A nanobody against a CHRD domain-containing protein from Alteromonadaceae

The binder covers a surface of loops and neighbouring strands on the target, a CHRD domain-containing protein from Alteromonadaceae. Acidic side chains lie there among aromatic and aliphatic ones. All structures and binding outcomes below come from computation, and none has been measured.

Target sequence: MRKHYLLLLSALLTTPLVINQAMAHGNTEPVHGGVVKIVGEYSFEMKAQGKEVSVWVFYDGEPLNASDLQLRLKVKGKGRKEVVTIPAREANEFTGPLDLAGIEQVLAMLTLEDGVSKIVGKYKL

Starting nanobody: QVQLQESGGGVVGPGGSLRLACAFSGRTFSDFLVAWFRQTPGEERDFVAAIHRRGHIISYGDFVEGRFTITRDNAKNTVNLQMNFLKPEDTADYYCAALSKSSKIGEYDYWGQGTQVTVSS

The predicted pose of the binder on its target:
């Protein structure tokens, strides 16, 4: 889990392609080609494919265990307003049926294992 | 089998400090999330703090406002709650509770007997 900076050197022979990437603590880049939202030390990566949505969850850039958590998505747009629980899958993935066509906003609402604490990420589509 | 024993409660003046401890025994401590709750008579139980099995994820109830710090020592099978800047509103019985990997979210399997904290002027 590392962030790379592209370092372009003025050219001679073998050196100009050295890439020096400054690493920020916590990974903000998508791992699954989705859209990342950061909330404190937590982050969400959300990706829609067809009539399914997937969300991956992280703490300080490290995957959280989805089976320890509960994810609900609140969607809003074009006359739709609904809350859907998205099932946990392997590792840090939640995936389930949800069609985002016409949706303008998604609130990703993560309940932590303590059963009380909640982390909310907001997506404008 | 699993046993939780709280200690460190007592009487303190406003603005004072106390350090609570929760001793865990009976099973593999690193399999458990540990939380502190508090309760006053006639009121619902309040969430105080939780610390993940490996200690890297920590959460606090809103009323804590940065005054308390939860830590765990897996070598000693203990969880501590450092309470600073205590207010009369913090007067309660404090309980530690343990949640196993196999439990449903927020459904704590084991509870201690509690330790009283009294903050009086």

Residues are numbered sequentially along each chain, without an antibody numbering scheme. The binder's three variable loops, CDR1 to CDR3, converge on the target loop containing Glu113 and Asp114, while CDR2 also reaches target Tyr59 on a strand. Each design is built on and compared with the template, the best sequence so far, which at first is the starting nanobody.

Design 1. I57T is predicted to hurt binding severely. In the template, Ile57 of CDR2 packs against the ring of target Tyr59. With threonine, the binder has no reliable placement on the target, so no new contacts can be described. Threonine keeps the branched shape but is shorter and more polar, and probably covers the ring less well. The substitution is discarded.

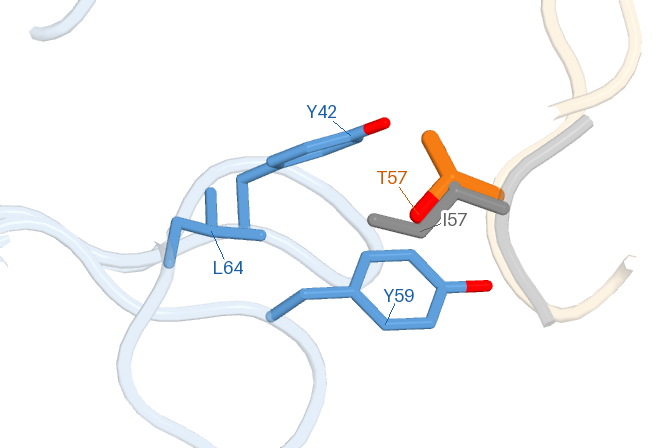
I57T near target Tyr42, Tyr59 and Leu64, with the old side chain in gray, the new one in orange and target residues in blue. These views use one predicted model apiece and draw its polar contacts as dashes; the text goes by what most predictions agree on, which may be fewer bonds.

Design 2. For R53N, the prediction is greatly reduced binding. Arg53 of CDR2 forms a salt bridge with target Glu113, and the asparagine variant yields no trustworthy complex. A short, neutral amide has neither the reach nor the charge of arginine, so loss of the ion pair is the likely cause. The template keeps Arg53.

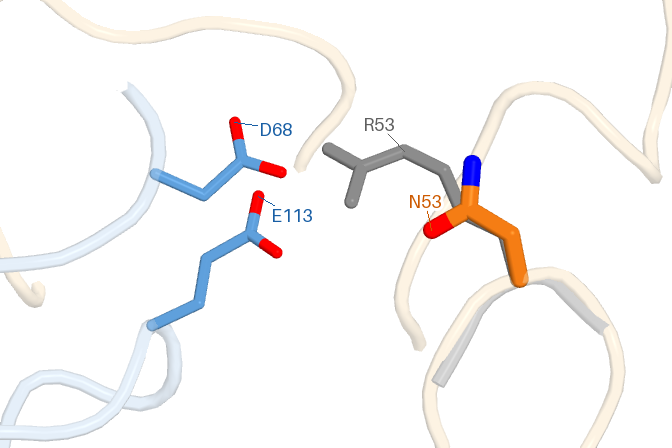
R53N overlaid on the template pose, with target Asp68 and Glu113.

Design 3. With I57Y, the binder falls far below the template in predicted binding. The packing of binder Ile57 on target Tyr59 gives way to an uncertain pose. An aromatic ring could in principle stack on a tyrosine, but here the larger residue fares poorly, as the smaller threonine does. The site appears to suit a medium-sized aliphatic side chain, and Ile57 stays.

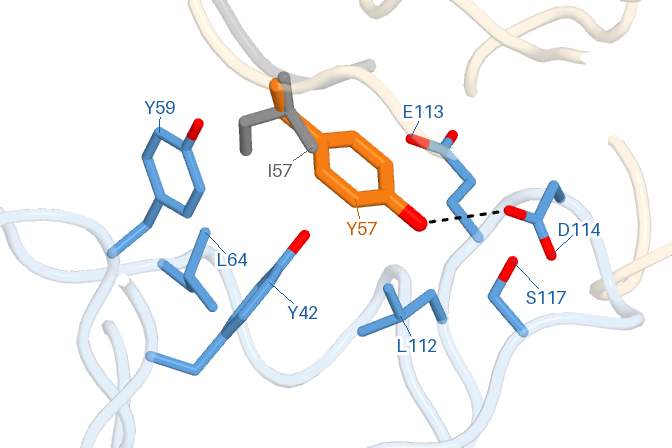
I57Y with surrounding target residues, including Tyr42, Tyr59, Leu64 and Leu112.

Design 4. With S59R+L99R, the binder is expected to hold the target far less firmly. Binder Ser59 in CDR2 hydrogen-bonds to target Asp114 and Ser117, and Leu99 in CDR3 packs against target Glu113. The double variant does not dock convincingly. Although arginine complements the charge of this loop, its bulk may not fit where compact residues already sit against the target. The two effects cannot be separated, and neither substitution is kept.

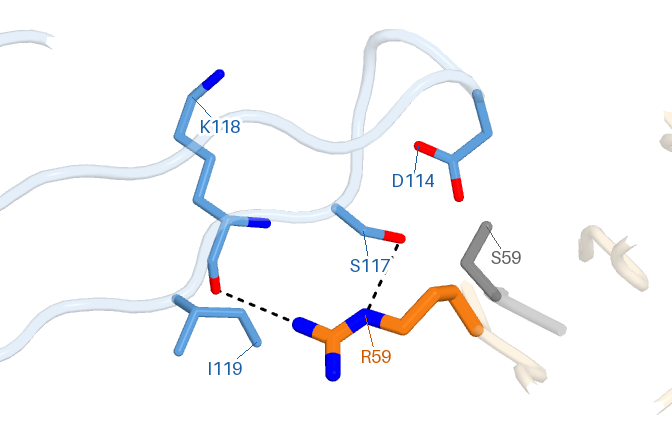
S59R beside target Asp114, Ser117, Lys118 and Ile119.

Design 5. H52N+K104P gives a predicted gain of affinity. His52 in CDR2 only grazes target Glu113, and Asn52 makes no persistent contact. Position 104 in CDR3 does not engage the target steadily as either lysine or proline. Next to it, binder Ile105 gains packing against target Asp68 and loses its contact with Leu112. Proline restricts the backbone and may steady CDR3, but the contacts do not establish a cause, and neither substitution can be credited alone. This design becomes the template.

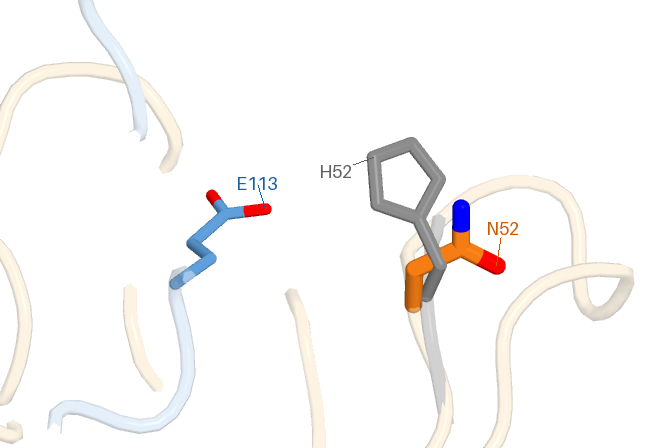
H52N next to target Glu113.

Design 6. V34F+H56N appears neutral for predicted binding. Position 34 in CDR1 has no lasting target contact before or after. His56 in CDR2 packs against target Tyr59 and makes a backbone hydrogen bond to it, whereas Asn56 only brushes that residue. Elsewhere, binder Lys101 gains a salt bridge with target Asp68, which may offset the lost contact. The template is unchanged.

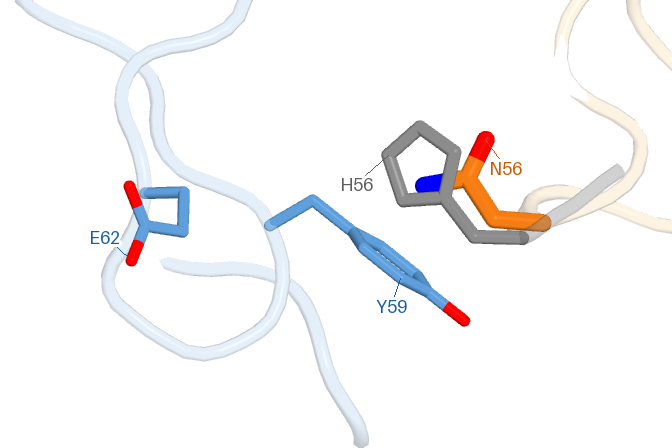
H56N near target Tyr59 and Glu62.

Design 7. For I57Y+G106P, the computed result is a steep reduction in binding, and the variant has no dependable pose. In the template, Ile57 rests on target Tyr59, and Gly106 of CDR3 forms a backbone-to-backbone hydrogen bond with target Glu113. Proline lacks an amide hydrogen and cannot adopt many glycine conformations, so it could disrupt that bond. However, I57Y is already damaging in design 3 and may account for the whole result. Both substitutions are dropped.

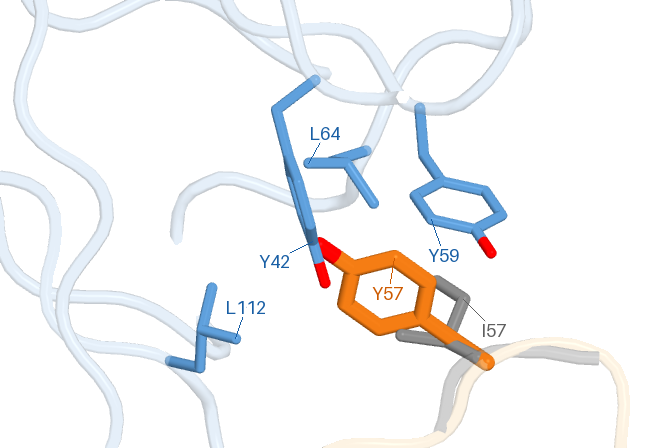
I57Y overlaid on the template pose, with target Tyr42, Tyr59, Leu64 and Leu112.

Design 8. With S59T, the binder outperforms the template in the prediction. Binder Ser59 hydrogen-bonds to target Asp114 and Ser117. Thr59 keeps the bond to Asp114 and packs against Ser117 instead. Threonine retains the hydroxyl and adds a methyl group, which plausibly fills a little space and limits side-chain rotation without the bulk of the arginine in design 4. This design, carrying H52N+K104P+S59T, becomes the template.

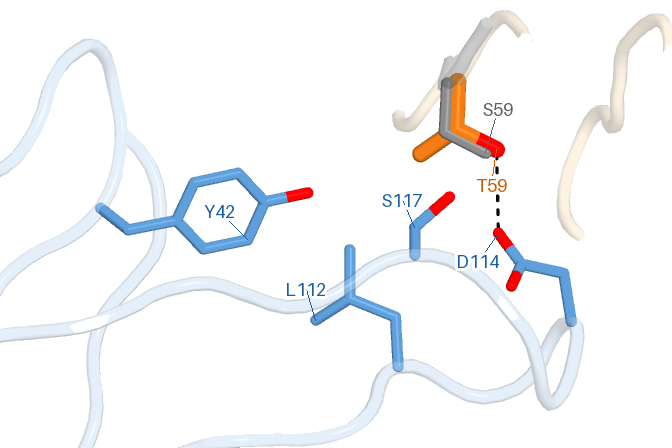
S59T among target Tyr42, Leu112, Asp114 and Ser117.

Design 9. With K101R+Y108F, the modelled hold on the target is much weaker. Both positions lie in CDR3. Lys101 makes only marginal contact with target Asp68, while Tyr108 packs against target Asp114 and hydrogen-bonds to its backbone. The variant cannot be placed with confidence. Phenylalanine keeps the ring but lacks the hydroxyl that presumably makes this bond. That is a plausible cause, although a contribution from Arg101 cannot be excluded. The pair is not retained.

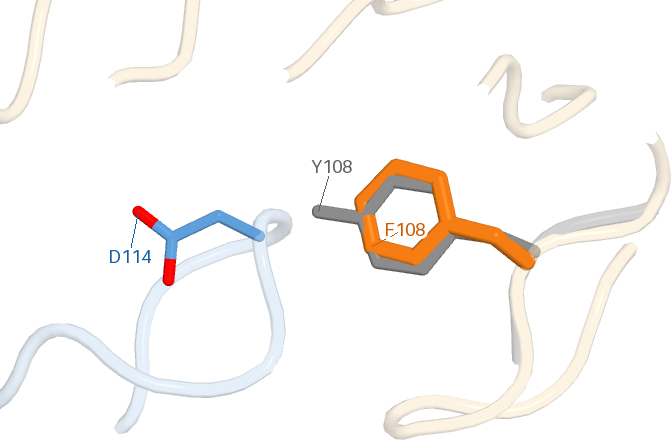
Y108F overlaid on the template pose, with target Asp114.

Design 10. T59S+I105T brings a large predicted loss of affinity and leaves the pose unresolved. Binder Thr59 contacts target Asp114 and Ser117, and Ile105 lies across target Asp68, Leu69, Gln70, Thr111 and Glu113. Restoring serine makes this sequence identical to design 5 apart from I105T, so the lost pose points to position 105. Threonine probably offers too little nonpolar surface for this broad patch. The template stands.

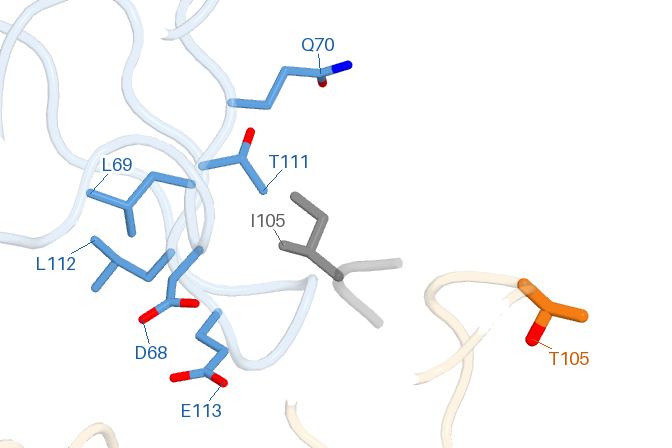
I105T overlaid on the template pose, with target Asp68, Leu69, Gln70, Thr111, Leu112 and Glu113.

Design 11. R53Y+H56G seems, by prediction, to harm binding badly. In the current template, Arg53 forms salt bridges with target Asp68 and Glu113, and His56 packs against target Tyr59. No credible complex emerges for the variant. Tyrosine removes the positive charge, as asparagine does in design 2, while glycine removes a packing side chain and may loosen CDR2. Either could contribute, and neither is carried forward.

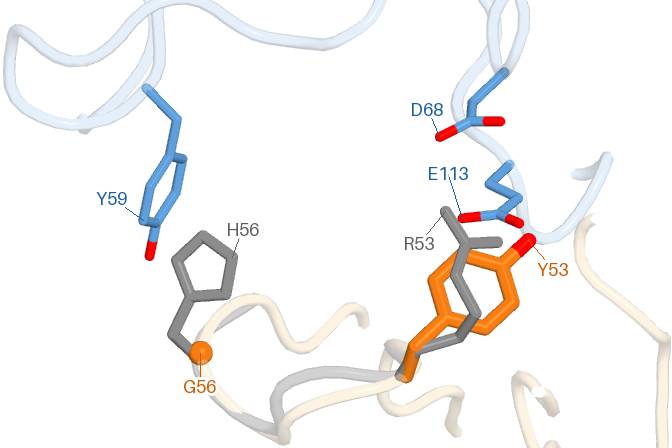
R53Y+H56G overlaid on the template pose, with target Tyr59, Asp68 and Glu113.

Design 12. For H56G+Y108W, the prediction is sharply reduced binding, with no well-defined pose. Glycine cannot reproduce the side-chain packing of His56 on target Tyr59. Tryptophan is wider than Tyr108 and carries its hydrogen-bond donor in a different place, so it may be unable to meet the backbone of target Asp114. This design does not show which substitution matters more, and both are set aside.

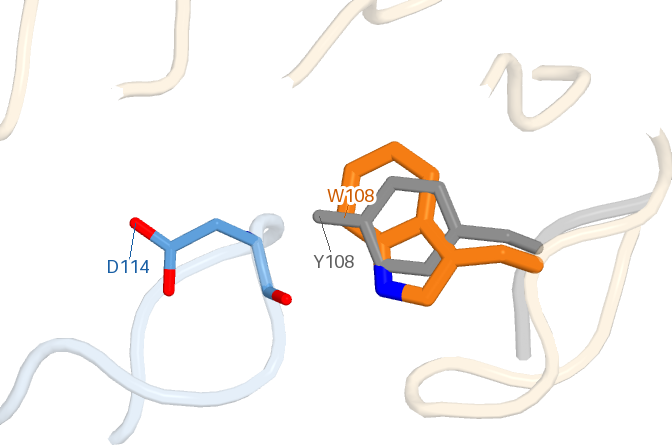
Y108W overlaid on the template pose, with target Asp114.

Design 13. With K101R+Y108K, the binder underperforms the template by a wide computed margin. The light contact of Lys101 with target Asp68, and the packing and hydrogen bond of Tyr108 at target Asp114, give way to an unreliable model. Lysine might seem a good partner for aspartate, but the tyrosine bonds to the backbone and supplies a flat ring that a flexible chain cannot imitate. Because K101R is also present in design 9, its role remains unresolved. Neither substitution is adopted.

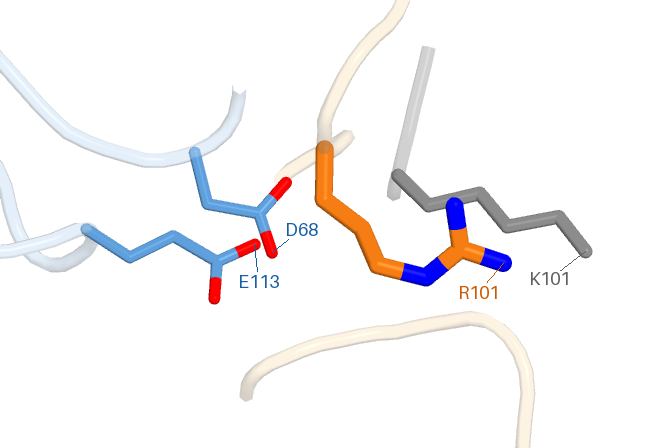
K101R overlaid on the template pose, with target Asp68 and Glu113.

Design 14. With Y108W alone, the binder is predicted to grip the target much less firmly. The contacts of Tyr108 with target Asp114 are replaced by no dependable arrangement. This substitution is therefore sufficient to explain design 12, whatever H56G contributes. Phenylalanine, lysine and tryptophan all lack a hydroxyl at the tip of a ring, which suggests that this exact geometry matters, although only tryptophan is tested singly. Tyr108 stays.

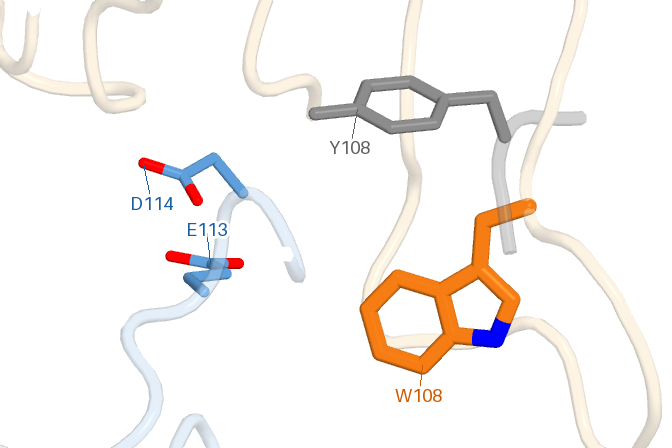
Y108W overlaid on the template pose, with target Glu113 and Asp114.

Design 15. I105V+Y108W results in a major loss of computed affinity, again without a settled pose. Valine is one carbon shorter than Ile105 and might cover less of the target patch around Leu69 and Thr111. Tryptophan again replaces the tyrosine bonded to target Asp114. Since Y108W is so damaging alone, the result shows only that valine does not rescue it. The pair is discarded.

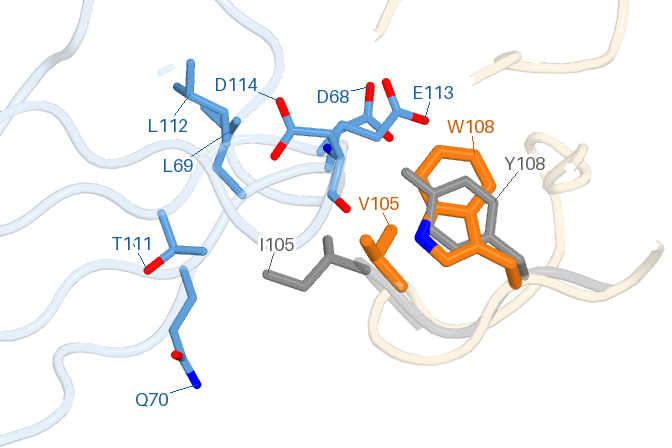
I105V+Y108W overlaid on the template pose, with target Asp68, Leu69, Gln70 and Thr111 through Asp114.

The best sequence overall is design 8, which carries H52N+S59T+K104P. Its predicted binding is far better than that of the starting nanobody, and its interface is modelled with confidence.

Final nanobody: QVQLQESGGGVVGPGGSLRLACAFSGRTFSDFLVAWFRQTPGEERDFVAAINRRGHIITYGDFVEGRFTITRDNAKNTVNLQMNFLKPEDTADYYCAALSKSSPIGEYDYWGQGTQVTVSS

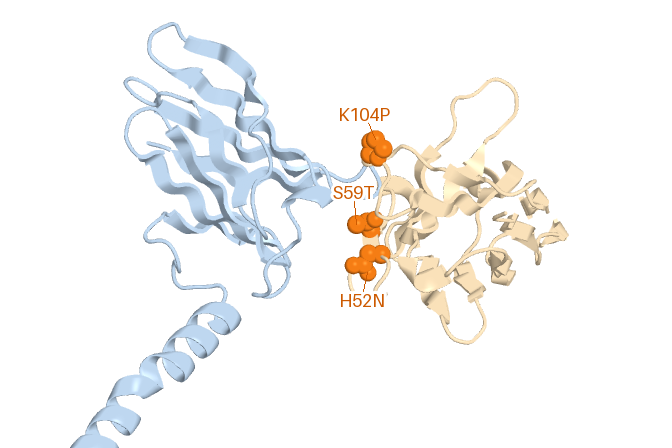
The whole final complex, with the target in pale blue, the binder in pale orange and the side chains that differ from the start as orange spheres.

The predictions favor a binder that closely surrounds target Glu113 and Asp114. Binder position 53 suits a long, positively charged side chain that reaches Glu113 and Asp68. Position 59 suits a small hydroxyl-bearing residue directed at Asp114, with threonine preferred to serine, and position 108 suits tyrosine, bonded to the Asp114 backbone. Binder Gly106 adds a backbone bond to Glu113, while Leu33, Ala50, Leu99 and framework Phe47 pack around the same target loop, although their individual contributions are untested.

On the flanks, the predictions favor isoleucine at binder position 57, against target Tyr59, and at position 105, across the patch containing target Leu69 and Thr111. Binder position 56 appears more tolerant, at least of asparagine accompanied by V34F. Asn52 and Pro104 are favored as a pair, despite making no steady contact. The models argue against neutralizing position 53, replacing either isoleucine with threonine, putting a large aromatic residue at 57 and replacing Tyr108. They also give no support to placing more positive residues at existing contacts simply because the surface is acidic.